# Reading a nanobody interface with a DjlA domain protein

The target is the co-chaperone DjlA N-terminal domain-containing protein from Cytophagales.

Target sequence: MYSPDVSLGIGSVVYALTKVDGRLQREEMQTVKEVFVDEPHGDLALYSFFLRENVNESVEDAYTFGMRRLLDKRAELNEPLKKRFIDILIRVARAHDTVSREERELIQRFTDQIQRL

Starting nanobody: EVQLVESGGGLVQAGGSLRLSCAASGFTSSILVMDWYRQAPGKQRVVVASIFRSGYIKYSNSVKGRFTISRDNAKNTVYLQMNSLKPEDTAVYYCAAFALTSGRRYADYWGQGTQVTVSS

The predicted pose of the binder on its target:
Amino acid sequence: MYSPDVSLGIGSVVYALTKVDGRLQREEMQTVKEVFVDEPHGDLALYSFFLRENVNESVEDAYTFGMRRLLDKRAELNEPLKKRFIDILIRVARAHDTVSREERELIQRFTDQIQRL
Amino acid sequence: EVQLVESGGGLVQAGGSLRLSCAASGFTSSILVMDWYRQAPGKQRVVVASIFRSGYIKYSNSVKGRFTISRDNAKNTVYLQMNSLKPEDTAVYYCAAFALTSGRRYADYWGQGTQVTVSS
């Protein structure tokens, strides 16, 4: 269980991941909806995602905003939760069968930063 | 630092079944996704089934309902049960893993491949 700010953060990071290699595809969109269905405040994660999609926010702005929210709530980010967020990113990236180089780099950046918390 | 060894390939008649195994060794706790890929002659290597660390399973449309991926965590082994085999399933089948290495880098690991040949 985690606060709404964490949900807004991870939703923004997932948006950045879907944006990083260009076009968002239907399969990726469906996967995003699926990964948040059982998460605490999953509606807020989806809100965060779709807000950025609607305005075509840049990868860097979305990622930075998302990580800022997570860093501000670091006390809530236990090891199981960090692993679950990485699993979410991997599942979203695999909506296209393989993880692209750009997606791999973003997931690596996320992993490095989240593990330092 | 993850090693993958496939087994179970062979020659089978159309309509038959085979069970592939992929034994993982090394830093197996770092594995996030295990996949079966296949590569038919003259074609690109494509994913046919995946099992995620979370337990989520995904199949390609061409094998849904005929192939089943499963995992035995005690043996660090992933299986692909292939039923109702067709000549178009003829390919080299590769086990793959997407893992976080000891250097905190994501990497792909591949097995050597095992030939599956389906005769009519």

All structures here are modeled, so every effect on binding is a prediction rather than a measurement.

## The CDR3 loop

The first candidate changes binder phenylalanine 98 to proline (numbering runs sequentially along each chain). In the parent, meaning the best design so far, this CDR3 residue rests against target Ile90. The candidate ranks far lower. It has no reliable modeled pose, possibly because proline both removes hydrophobic surface and constrains the backbone.

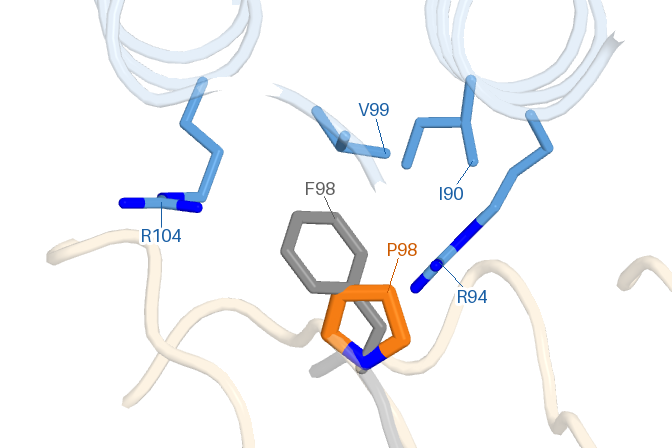
Phenylalanine 98 (gray) to proline (orange), with target Ile90, Arg94, Val99 and Arg104 in blue. The close-ups each come from a single predicted structure, whose polar contacts are dashed; the text counts only contacts that most of the models share.

Changing phenylalanine 98 to tyrosine adds a hydroxyl to the same ring beside target Ile90. The calculation strongly disfavors it. No convincing complex emerges, and a polar tip may be hard to accommodate in this greasy spot.

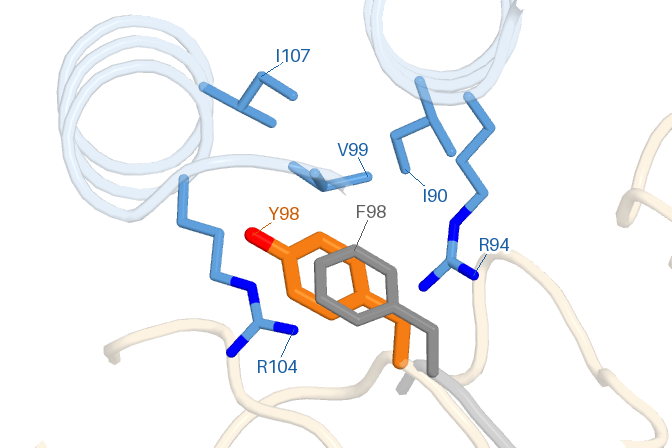
Phenylalanine 98 to tyrosine, near target Ile90, Val99 and Ile107.

Further along CDR3, arginine 105 to glutamine replaces a residue that only grazes target Gln108. This candidate comes out far ahead in the prediction and becomes the parent. Gln105 is just as peripheral, so the contacts do not explain the gain.

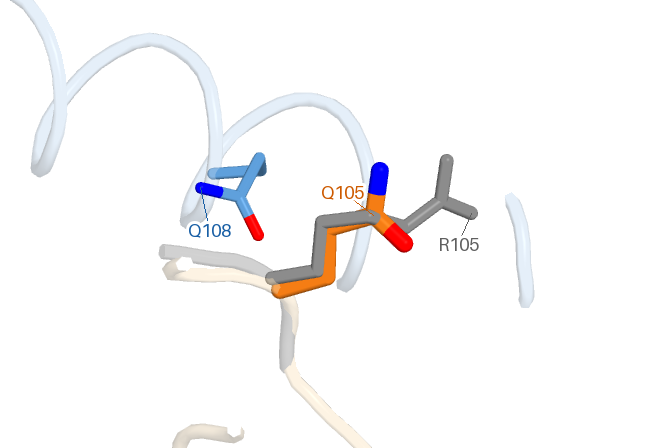
Arginine 105 to glutamine, beside target Gln108.

Next comes tyrosine 106 to asparagine. The binder's tyrosine lies against target Arg104, Ile107, Gln108 and Thr111, hydrogen bonding to Thr111 and, through its backbone, to Gln108. The substitution is expected to reduce affinity sharply. Asn106 merely brushes target Arg104, and the nanobody shifts, gaining some contacts with target Asp87 but losing its salt bridge there. A small polar side chain probably cannot anchor this patch.

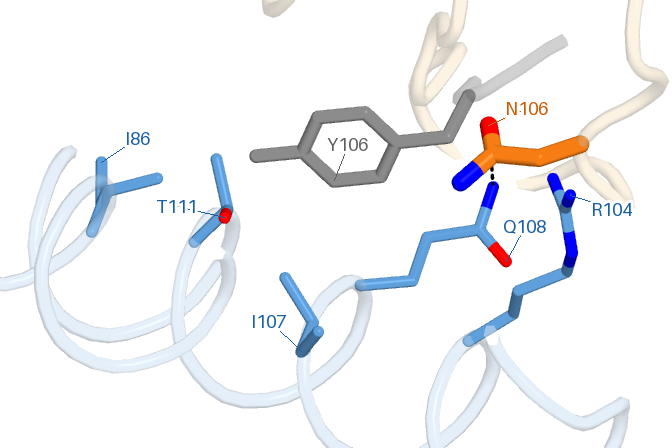
Tyrosine 106 to asparagine, with target Arg104, Ile107, Gln108 and Thr111.

## CDR2 and the target from Arg91 to Asp97

Lysine 58 to arginine alters a CDR2 residue that forms a salt bridge with target Asp97 and hydrogen bonds to the backbone of target Arg94 and Ala95. The candidate ranks lower. Arg58 keeps only the bond to Arg94, and binder Ser50 loses its own bond to that residue. The new side chain also brings its positive charge close to that of Arg94, which likely adds repulsion.

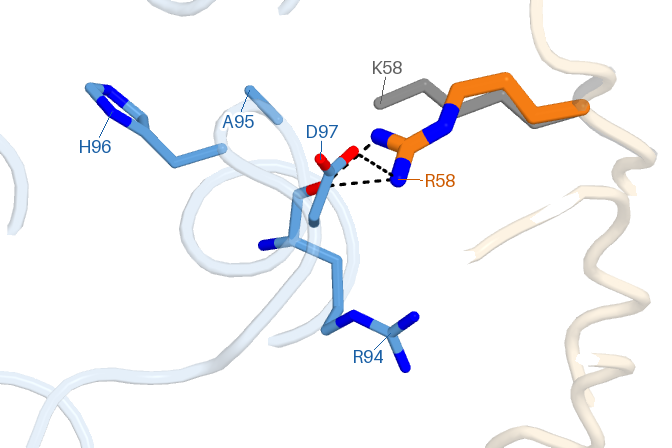
Lysine 58 to arginine, with target Arg94, Ala95 and Asp97.

Nearby, tyrosine 56 to leucine replaces a binder ring that leans on target Arg91. It falls far behind in the prediction. Without a dependable pose the reason is uncertain, but a flat aromatic face may suit arginine better than a branched chain does.

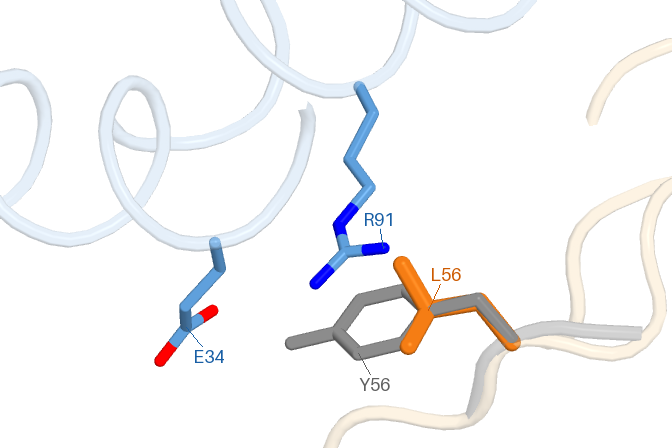
Tyrosine 56 to leucine, overlaid on the parent's pose, with target Glu34 and Arg91.

## Along the target's helices

Back in CDR3, tyrosine 106 to phenylalanine removes the hydroxyl that bonds to target Thr111. The calculation disfavors it. Phe106 holds on to target Ile107 and Gln108 but loses Arg104 and Thr111, although binder Leu100 now meets the latter. The ring seems to sit less well without its polar tether.

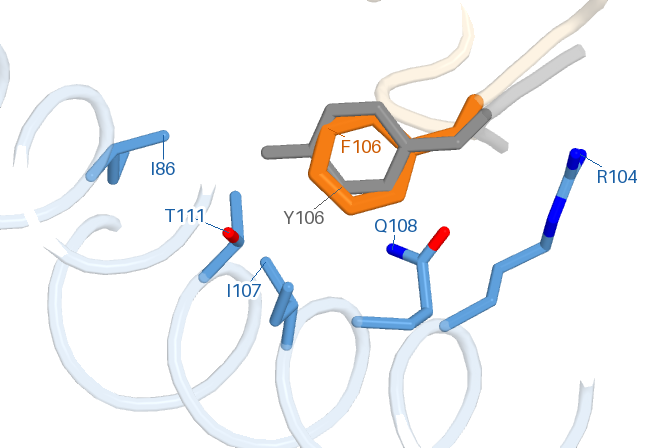
Tyrosine 106 to phenylalanine, with target Arg104, Ile107, Gln108 and Thr111.

In CDR2, arginine 53 to glutamate reverses the charge of a residue salt-bridged to target Asp87. This is expected to reduce affinity. Glu53 hardly reaches target Lys83, and a new hydrogen bond from binder Ser54 to Asp87 apparently cannot replace the lost charge pair.

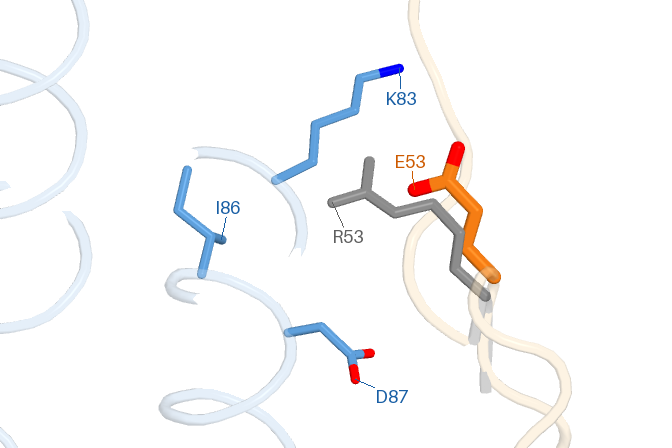
Arginine 53 to glutamate, near target Lys83 and Asp87.

Aspartate 108 to glutamate lengthens the CDR3 acid that forms a salt bridge with target Arg104. The candidate ranks far below the parent. It cannot be placed with confidence, and since the charge is unchanged, the bridge may depend on precise reach.

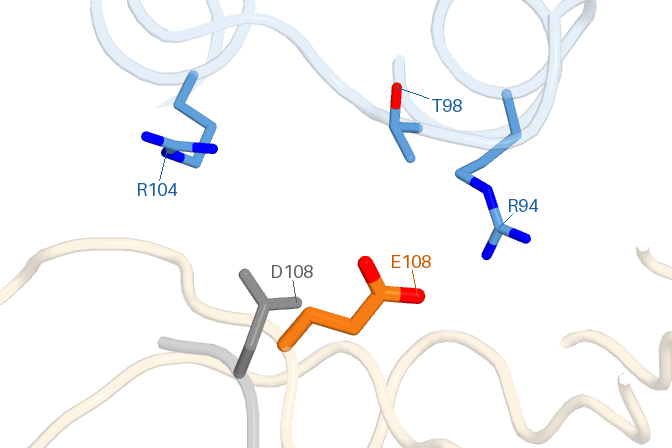
Aspartate 108 to glutamate, with target Arg94, Thr98 and Arg104.

Tyrosine 106 to leucine puts a branched hydrocarbon where the binder's ring spans target Arg104, Ile107, Gln108 and Thr111. It is favored by the calculation and becomes the parent. Leu106 nestles against the first three, with backbone hydrogen bonds to target Arg104 and Gln108. Elsewhere, binder Arg53, Phe98 and Leu100 gain packing against target Asp87, Arg104 and Thr111, respectively. A compact hydrophobic residue may let the surrounding interface settle closer.

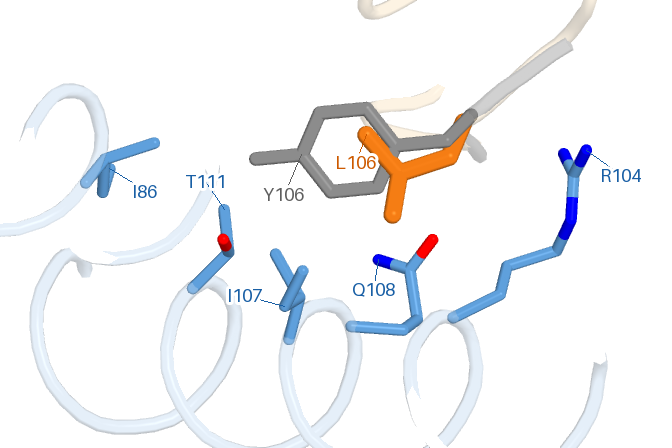
Tyrosine 106 to leucine, with target Arg104, Ile107, Gln108 and Thr111.

## Around target Arg94 and Ile90

Serine 50 to aspartate adds a charge at a CDR2 position that, in this parent, only skims target Arg94. The prediction puts it far behind. No trustworthy pose results, despite the apparent charge match. Binder Asp35 already pairs with that arginine, and a second acid may crowd or repel the first.

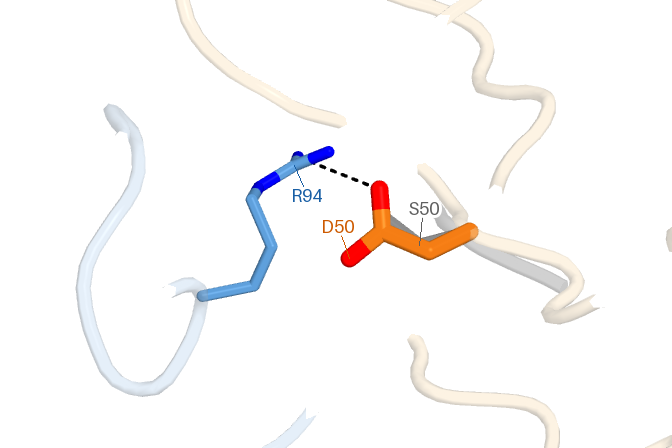
Serine 50 to aspartate, beside target Arg94.

The next candidate combines aspartate 35 to glutamate in CDR1 with leucine 100 to isoleucine in CDR3. The aspartate forms a salt bridge with target Arg94, while the leucine touches target Thr111. Together they are expected to reduce affinity greatly. The pose is unresolved, and the longer acid, the altered branching or both could be responsible.

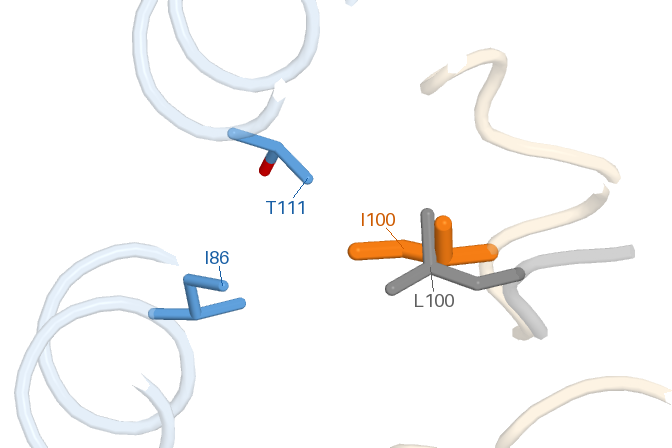
Leucine 100 to isoleucine, overlaid on the parent's pose, with target Ile86 and Thr111.

Phenylalanine 98 to tryptophan enlarges a binder ring that now contacts target Ile90, Val99 and Arg104. This candidate ranks much lower. Trp98 additionally reaches target Arg94 and Ile107, but binder Val47, Phe52 and Arg53 lose packing against target Asp97, Arg94 and Asp87, respectively. The extra bulk seems to win local contacts at the expense of the wider fit.

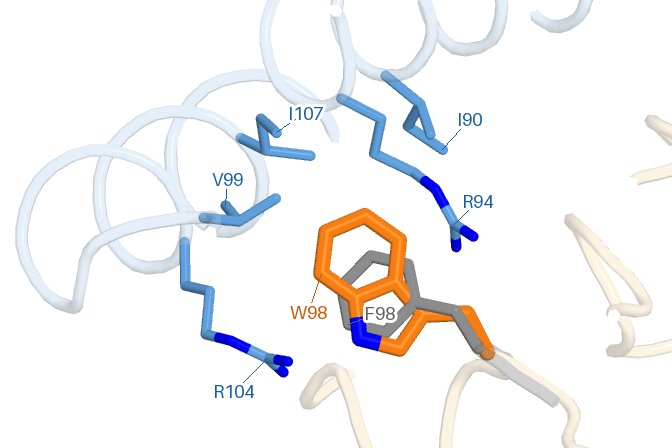
Phenylalanine 98 to tryptophan, among target Ile90, Arg94, Val99, Arg104 and Ile107.

## Across CDR2 and CDR3

Arginine 53 to serine shortens the binder side chain that lies along target Lys83 and Asp87 and forms a salt bridge with the latter. The calculation heavily disfavors it. Binder Ser53 and Ser54 both hydrogen bond to Asp87, but these neutral contacts probably cannot match arginine's charge and reach.

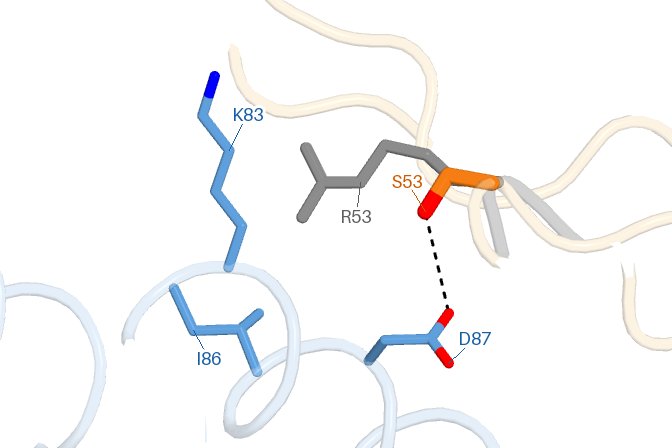
Arginine 53 to serine, near target Lys83 and Asp87.

Two CDR2 substitutions come together in phenylalanine 52 to methionine and lysine 58 to histidine. The ring covers target Ile90, Arg91 and Arg94, and the lysine engages target Asp97 and the nearby backbone. The pair comes out far behind in the prediction. There is no credible pose to inspect, and losing either the ring or the long, charged side chain could account for the drop.

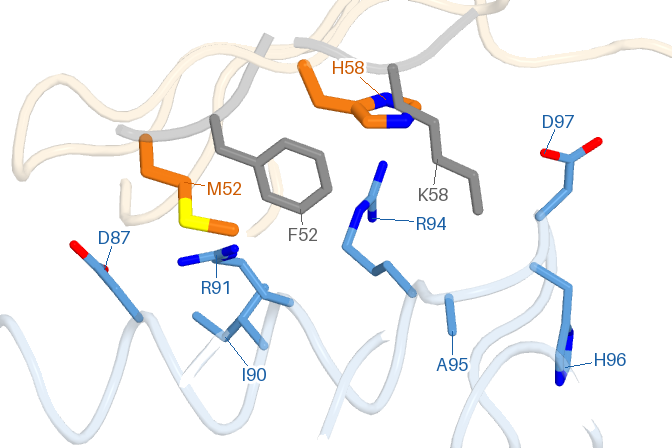
Phenylalanine 52 to methionine and lysine 58 to histidine, with target Ile90, Arg91, Arg94 and Asp97.

In CDR3, phenylalanine 98 to leucine is paired with leucine 100 to tyrosine. The old ring meets target Ile90, Val99 and Arg104, and the old leucine meets target Thr111. This candidate is expected to enhance affinity and becomes the parent. Leu98 keeps only the Ile90 contact, while Tyr100 both presses against Thr111 and hydrogen bonds to it. Binder Arg104 gains a salt bridge with target Asp112 but gives up a backbone bond to target Gln108 and packing against Gln115. The new polar contacts may help, though neither substitution can be credited alone.

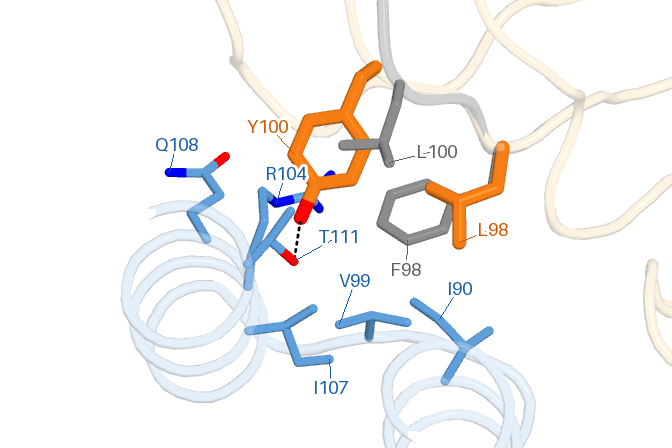
Phenylalanine 98 to leucine and leucine 100 to tyrosine, with target Ile90, Val99, Arg104 and Thr111.

Arginine 53 to methionine offers length without charge. The binder's arginine now lies against target Lys83, bonds to its backbone, and packs and pairs with target Asp87. The candidate ranks lower. Met53 retains only the packing against Lys83, leaving binder Ser54 to hydrogen bond with Asp87. Again, the missing salt bridge is the likely cost.

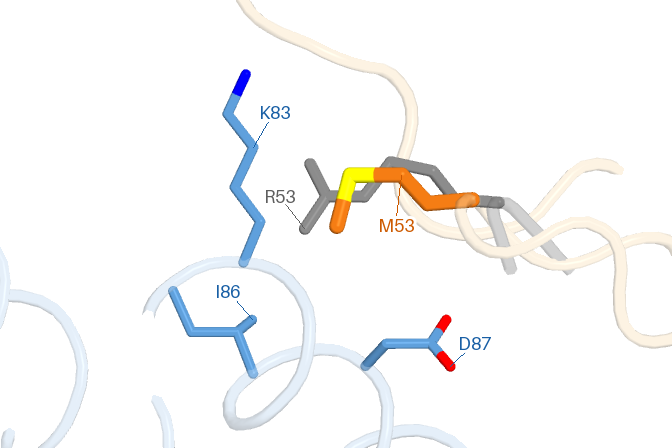
Arginine 53 to methionine, near target Lys83 and Asp87.

## The whole interface

The best design carries arginine 105 to glutamine, tyrosine 106 to leucine, phenylalanine 98 to leucine and leucine 100 to tyrosine. It ranks far above the start, with a confidently predicted interface.

Final nanobody: EVQLVESGGGLVQAGGSLRLSCAASGFTSSILVMDWYRQAPGKQRVVVASIFRSGYIKYSNSVKGRFTISRDNAKNTVYLQMNSLKPEDTAVYYCAALAYTSGRQLADYWGQGTQVTVSS

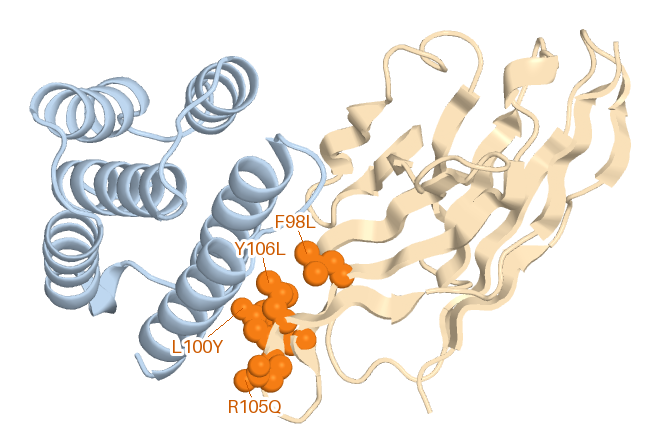
The final complex, with the target pale blue, the binder pale orange and the substituted side chains as orange spheres.

The predictions favor a binder that meets this target's charges with partners of suitable length. Binder Asp35 and Asp108 pair with target Arg94 and Arg104, while binder Arg53, Lys58 and Arg104 pair with target Asp87, Asp97 and Asp112.

For packing, they favor aromatic binder residues at 52 and 56 against target Arg91, and a compact leucine at 106 against target Ile107. Binder Leu98 on target Ile90 and Tyr100 on target Thr111 are favored as a pair. Glutamine is preferred to arginine at binder position 105, for reasons the contacts leave open.

On the binder, the calculations argue against proline, tyrosine or tryptophan at 98, asparagine or phenylalanine at 106, leucine at 56, an extra acid at 50 and loss of the positive charge at 53. Even substitutions that preserve charge rank lower at 58 and 108, suggesting that side-chain shape matters alongside charge.